Biochemist: A tryptophan sits between two glutamates in a loop of our target, the ribonuclease P protein component from an Acidobacteriota bacterium. We have a nanobody aimed there, numbered sequentially along its chain.

Target: MKPQKLRNSKQFRRVYDHGKRFHAPYFSIFFLSNEEAVQRIGITVTRKIGSAVVRNRCKRRLREIIKQYFPAVTGDCEWEKIGLDMVINVRSSFIDSSFDELKKSFSKVVDRYYLSVFDEQQKKAVNEECE

Starting binder: QVQLQESGGGLVQPGGSLRLSCSASGSTSNIYTMGWYRQALGKQRELVANINIGGRINYIDSVKGRFTISRDNAKNMVYLQMNSLKPEDTAVYFCNAIALRRGDGFYYKRYWGQGTQVTVSS

Modelled complex:
């Protein structure tokens, strides 16, 4: 199942206001965990990045990176899923960087945040199983 | 599937020591966290200690300074050294492992052992 899109300014504002910001060489990402076990993603490419052609290319490349990060493999009811909203801001260094380097950098940042949410959730005493 | 086997429980006097061991077998390559929970009679199961694959450790406050968790990633083993045992430590101790998997989301699954009884009584 593909990640959902953040669709309106209220959803973006919630992530900006309550999320945690991470800086990386090619992008800046705001992350906010959610209780709905879904992945929602917003992309921003400002006019400072370049022309509409340049900005649309950045968006296309980033969408492919996101698609490859979330392969179409689902868990059964015995697997729990972490929900995450993210807003990705493209930096100018993204424009001329290789796909493999961008993909590696994206995965490193996003994995780190998922693990931080997971580690925080595991501090609670829990006695749960899939029924 | 991951299977967990505990050992090392038993009866001990207050102030004594026990060392619990747990081995993981099966599909162990994606195990991230291993740890110990305990459940006293009539109570909910509670975390005692856990350790992730990178060596980060958490303990509940009541066991800090008395219990030491360690992990052997090559052997898929986790250990709990329990020193200065008190009657309130009496419980069934369960080994726990948590596996991670990336897919159309970020997934995790908990696995439990059968438990080993620890009884601290004079």

Structural biologist: That is the target's Trp79, and the binder's CDR3 lies against it and the helix carrying Phe118. All structures here are computed, so every effect on binding is a prediction, not a measurement.

Biochemist: What happens to binding when the binder carries N30K/G103R?

Structural biologist: It probably deteriorates. Lys30 in CDR1 finds no lasting partner. Arg103 in CDR3 gains a salt bridge to target Asp76, but binder Asp104 loses its backbone hydrogen bonds to target Pro71 and Val73. The turn may need glycine's flexibility.

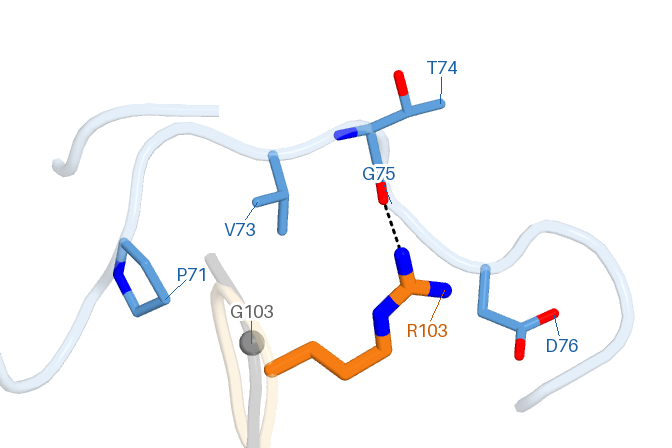
G103R near target Pro71, Val73, Thr74 and Asp76, with the old side chain gray, the new one orange and target residues blue. Here and below, any dashes link polar atoms that lie close in one sampled model; only those that persist from model to model count as bonds in the text.

Biochemist: Estimate whether D104L/G105Q improves, impairs or maintains binding.

Structural biologist: It likely maintains it. Leu104 trades aspartate's hydrogen bonds for nonpolar contact with target Pro71, while Gln105 reaches target Asp111. Gains and losses may cancel, and the starting design stays.

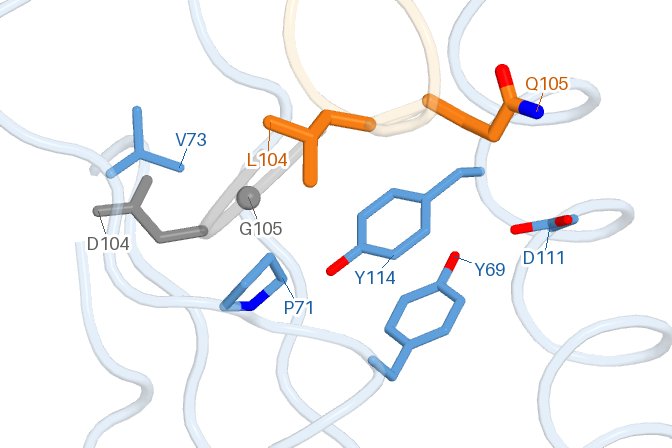
D104L/G105Q near target Pro71, Val73 and Asp111, with the old binder laid onto the new pose.

Biochemist: Is the G103P/F106D variant a stronger binder?

Structural biologist: No, it is predicted to be far weaker, with no reliable placement. Phe106 lay against target Ile82, Tyr114 and Leu115, a greasy patch that should suit aspartate poorly. Proline may also stiffen the turn.

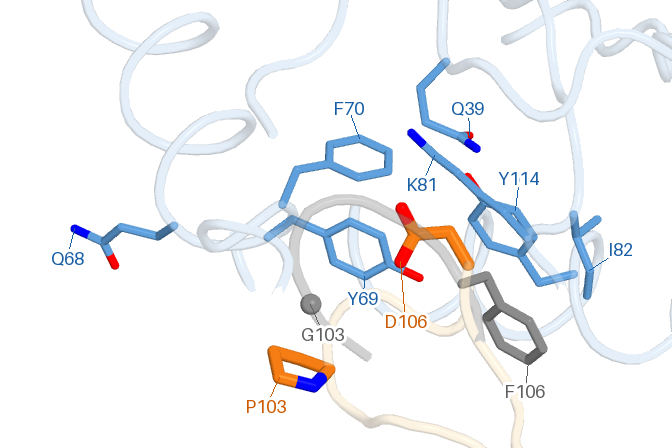
G103P/F106D with target Tyr69, Phe70, Ile82 and Tyr114.

Biochemist: What happens with R102M/F106D/K109N?

Structural biologist: Binding probably deteriorates sharply, and no convincing complex emerges. Besides the ring at 106, the binder gives up the charges that paired Arg102 with target Asp111 and Lys109 with target Glu78.

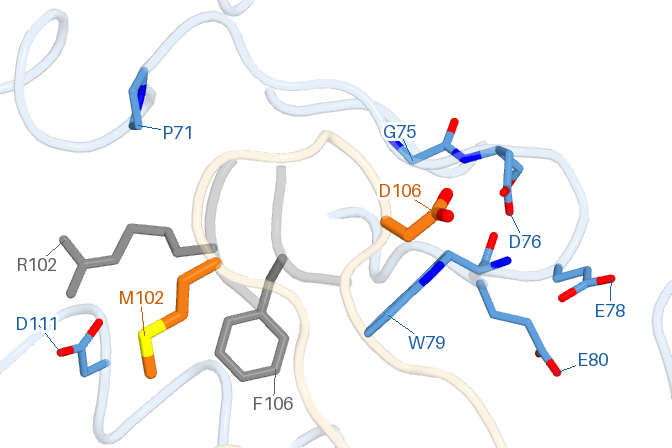
R102M and F106D with target Glu78, Trp79 and Asp111, the variant laid onto the earlier pose.

Biochemist: Estimate the effect of Y32N/R110H.

Structural biologist: It likely improves binding, making this the best design so far. Tyr32 in CDR1 leaned on the target helix and hydrogen-bonded to its Asp119; Asn32 only grazes target Phe118. His110 loses arginine's hydrogen bond to target Gln122. Binder Tyr107 gains one to target Lys81, but the contacts don't really explain the improvement.

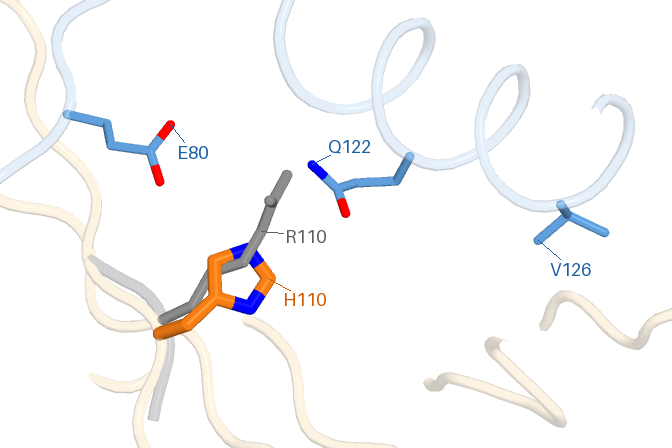
R110H near target Glu80, Gln122 and Val126.

Biochemist: Is the I98A/D104S variant stronger?

Structural biologist: Yes, it is predicted to be stronger, and both mutations carry forward. Ala98, at the base of CDR3, still touches target Phe118. Ser104 gives up a salt bridge to target Lys81 but meets target Phe70 and hydrogen-bonds to the backbone of target Met1 and Pro71. A small hydroxyl may fit that backbone well, though neither mutation is isolated.

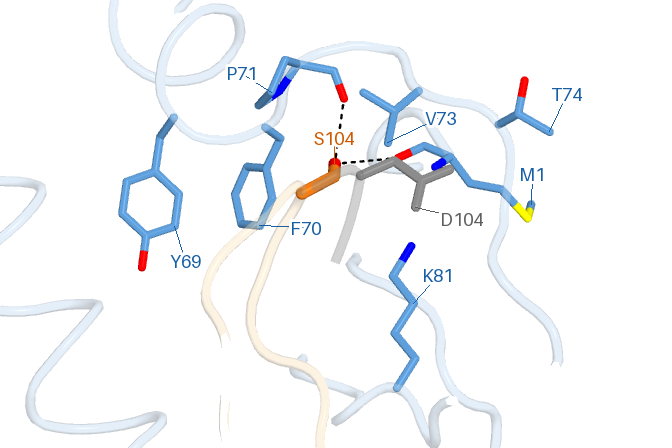
D104S among target Met1, Phe70, Pro71 and Lys81.

Biochemist: What happens with N50H/N58S/G105A?

Structural biologist: Binding probably deteriorates badly. In CDR2, His50 keeps the hydrogen bond to target Gln122, and Ser58 remains peripheral. Ala105 meets target Asp111 and Tyr114, while binder Ala99 loses target Trp79 and binder Arg102 loses target Tyr69. CDR3 may be displaced, though the earlier variant with Gln105 held level.

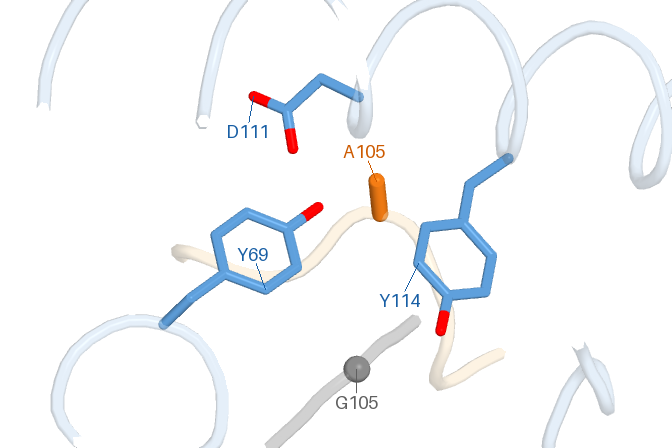
G105A near target Tyr69, Asp111 and Tyr114, with the old binder laid onto the new pose.

Biochemist: Estimate what N32I/F106P does.

Structural biologist: It likely impairs binding severely, leaving no dependable pose. Phe106 made a backbone hydrogen bond with target Ile82, and proline has neither an amide hydrogen nor an aromatic ring. The part played by Ile32, where asparagine touched target Phe118, is unclear.

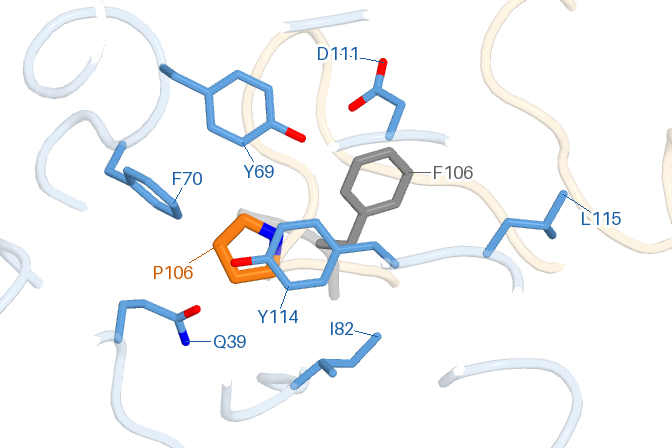
F106P with target Ile82, Asp111, Tyr114 and Leu115.

Biochemist: Is the N58M/Y108N variant stronger?

Structural biologist: No, it is expected to be much weaker, and its placement is uncertain. Asn58 only brushed target Lys123, whereas Tyr108 nestled among target Glu80, Ile82, Phe118 and Gln121. I suspect asparagine is too small and polar for that space.

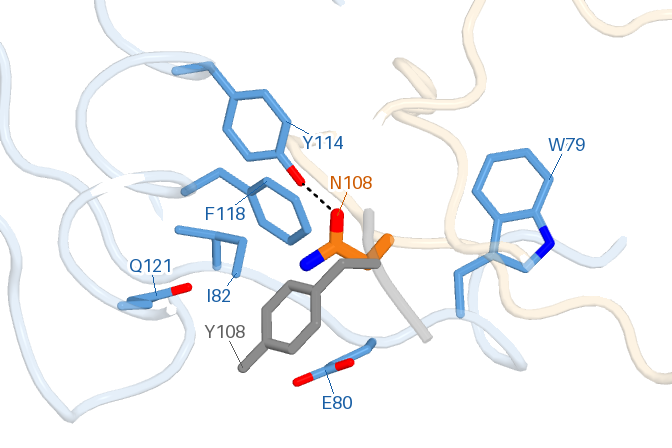
Y108N with target Glu80, Ile82, Phe118 and Gln121.

Biochemist: What happens with Y107D/Y108G?

Structural biologist: Binding probably falls steeply, with no credible pose. Tyr107 rested against target Trp79 and Lys81. Both rings go, and the new aspartate may be repelled by this acidic target loop.

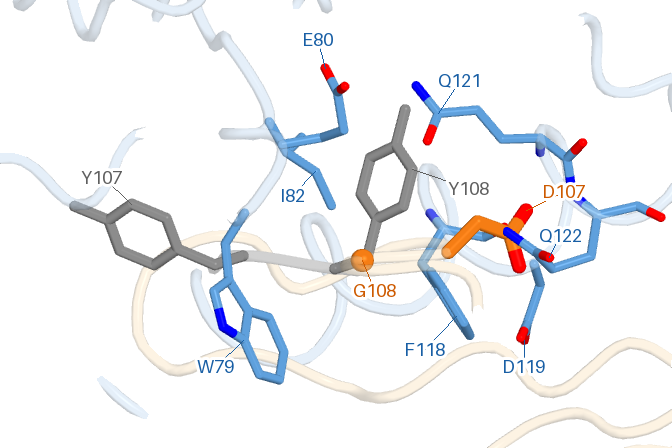
Y107D/Y108G with target Trp79, Glu80 and Phe118, the variant laid onto the earlier pose.

Biochemist: Estimate the effect of G103F/G105Y.

Structural biologist: It likely impairs binding greatly. Phe103 makes no consistent contact. Tyr105 reaches target Asp111, but binder Arg102 loses its salt bridge there and its contact with target Tyr69. Rings replacing both glycines may crowd the turn.

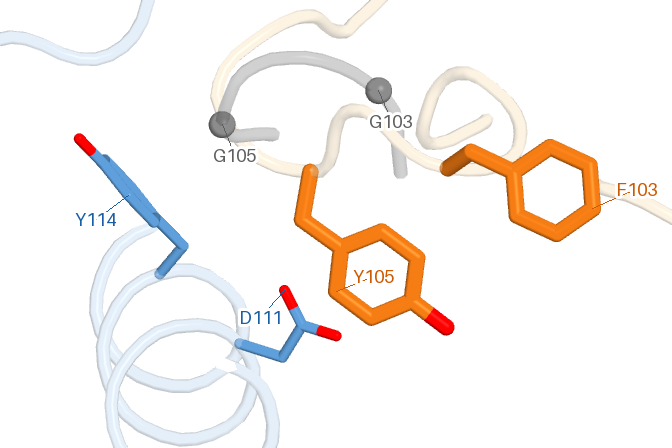
G103F/G105Y near target Asp111 and Tyr114, with the old binder laid onto the new pose.

Biochemist: Is the L100V/R101L/K109F variant stronger?

Structural biologist: No, it is modelled as far weaker. Val100 still touches target Phe118, and Leu101 and Phe109 still touch target Trp79, but the salt bridges to target Asp76 and Glu78 vanish. Greasy contact apparently cannot replace them. Binder Ser104 also loses its hold on target Phe70 and Pro71.

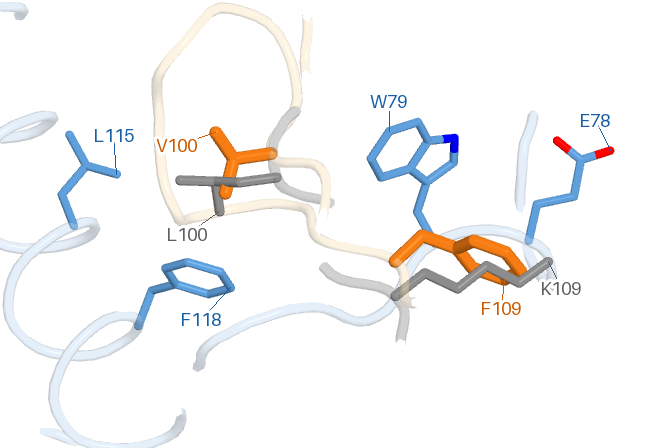
L100V and K109F with target Glu78, Trp79 and Phe118.

Biochemist: What happens with G105N/Y108N?

Structural biologist: Binding probably deteriorates sharply, without a trustworthy pose. Gly105 only skimmed the target. Asn108 now accompanies the same result with a different partner mutation, which points toward the missing ring beside target Ile82 and Phe118.

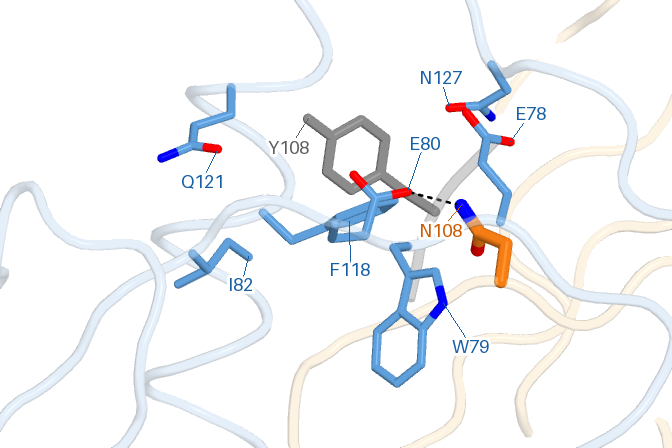
Y108N with target Trp79, Glu80, Ile82 and Phe118.

Biochemist: Estimate what R102M/K109N does.

Structural biologist: It likely impairs binding heavily, and the binder finds no clear position even with Phe106 intact. Neutral side chains cannot form the salt bridges to target Asp111 and Glu78, so at least one of those probably matters.

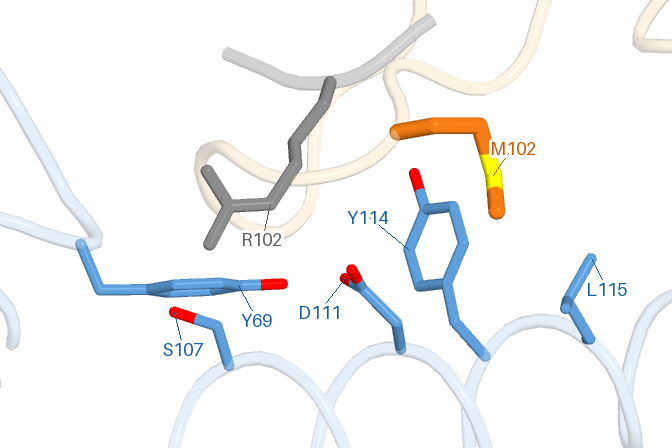
R102M with target Tyr69, Asp111 and Tyr114.

Biochemist: Is the F106Y/Y108F/H110R variant stronger?

Structural biologist: Yes, it is predicted to be stronger and becomes the best design so far. Tyr106 keeps the backbone bond to target Ile82 and adds a hydrogen bond to target Asp111, plausibly through its hydroxyl. Phe108 keeps tyrosine's contacts, so that hydroxyl looks dispensable. The restored Arg110 makes only glancing contact, while framework Arg45 gains a backbone bond with target Val126. No single mutation can take the credit.

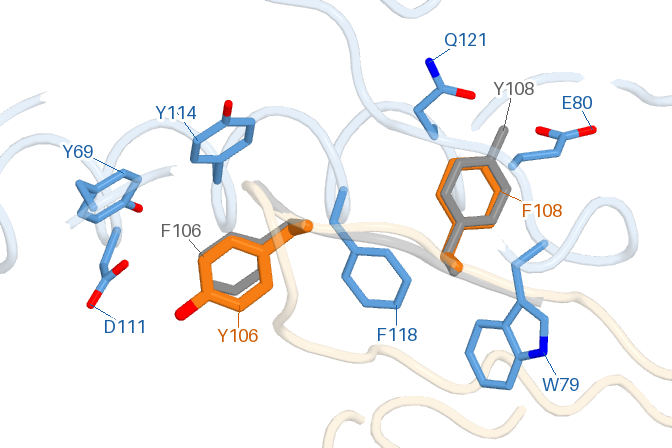
F106Y/Y108F among target Glu80, Asp111, Tyr114 and Phe118.

Biochemist: What happens with R101Y/S104M/R110N?

Structural biologist: Binding probably deteriorates. Tyr101 stays against target Trp79, and Asn110 hydrogen-bonds to target Gln122. Met104 reaches the target's N-terminus but lacks serine's bond to target Pro71, and binder Arg102 loses its bond to target Tyr69. Those losses may outweigh the added contact.

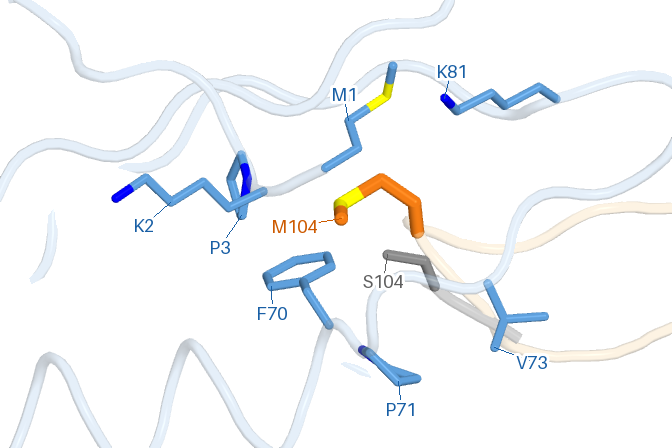
S104M near target Met1, Lys2, Pro3, Phe70 and Pro71.

Biochemist: Estimate the effect of R102S/Y106R/R110Y.

Structural biologist: It likely impairs binding by a wide margin, and the binder shifts. Ser102 loses hold of target Tyr69 and Asp111. Arg106 takes over at Tyr69 but lacks tyrosine's bond to Asp111, leaving that acid without either partner. Tyr110's new contacts with target Glu80 and Gln122 apparently don't compensate.

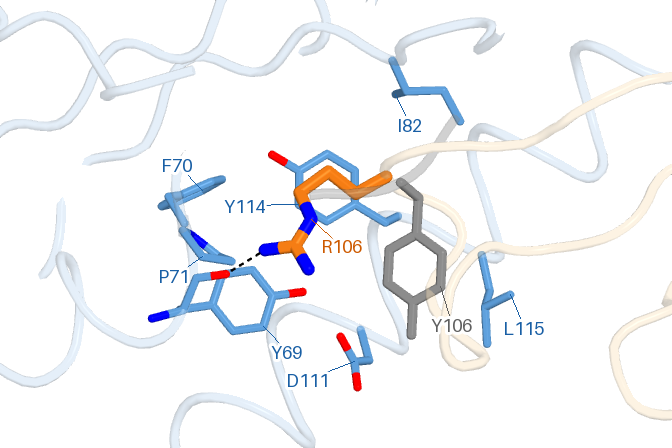
Y106R with target Tyr69, Phe70, Ile82, Asp111 and Tyr114.

Biochemist: Is the L100R/Y107F/F108W variant stronger?

Structural biologist: No, it is predicted to be weaker. Arg100 still meets target Phe118, Phe107 stays on target Trp79, and Trp108 keeps phenylalanine's partners. Yet binder Arg102 lets go of target Tyr69, and binder Ala98 of target Gln122. Extra bulk may nudge CDR3, but the cause is uncertain.

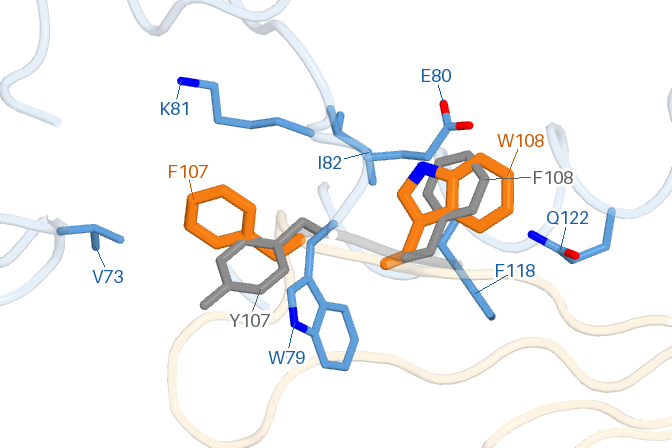
Y107F/F108W among target Trp79, Glu80, Ile82 and Phe118.

Biochemist: Which design is best overall?

Structural biologist: The one carrying Y32N/I98A/D104S/F106Y/Y108F, with Arg110 back as it began. It is predicted to bind far better than the starting design, with a confidently modelled interface.

Final binder: QVQLQESGGGLVQPGGSLRLSCSASGSTSNINTMGWYRQALGKQRELVANINIGGRINYIDSVKGRFTISRDNAKNMVYLQMNSLKPEDTAVYFCNAAALRRGSGYYFKRYWGQGTQVTVSS

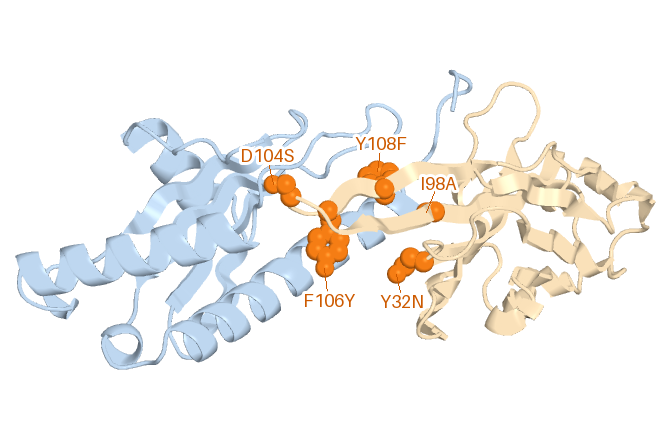
The whole final complex, with the target pale blue, the binder pale orange and side chains that differ from the start as orange spheres.

Biochemist: So what does this target want from a binder?

Structural biologist: The predictions favor a CDR3 whose backbone pairs with target Glu80 and Ile82 and presents aromatic rings: Tyr106 toward target Asp111 and Tyr114, Tyr107 against target Trp79, and Phe108 between target Ile82 and Phe118. They favor positive charges alongside, Arg102 for target Asp111 and Lys109 for target Glu78, with Arg101 by Trp79. The turn does best with Gly103, Ser104 and Gly105, and Asn32, Ala98 and Leu100 suffice against target Phe118.

Avoid stripping the rings from 106 to 108, neutralizing those charges or loading the turn with aromatics. Since mutations come in groups, each preference is an inference, and a new contact often fails to help when established ones slip.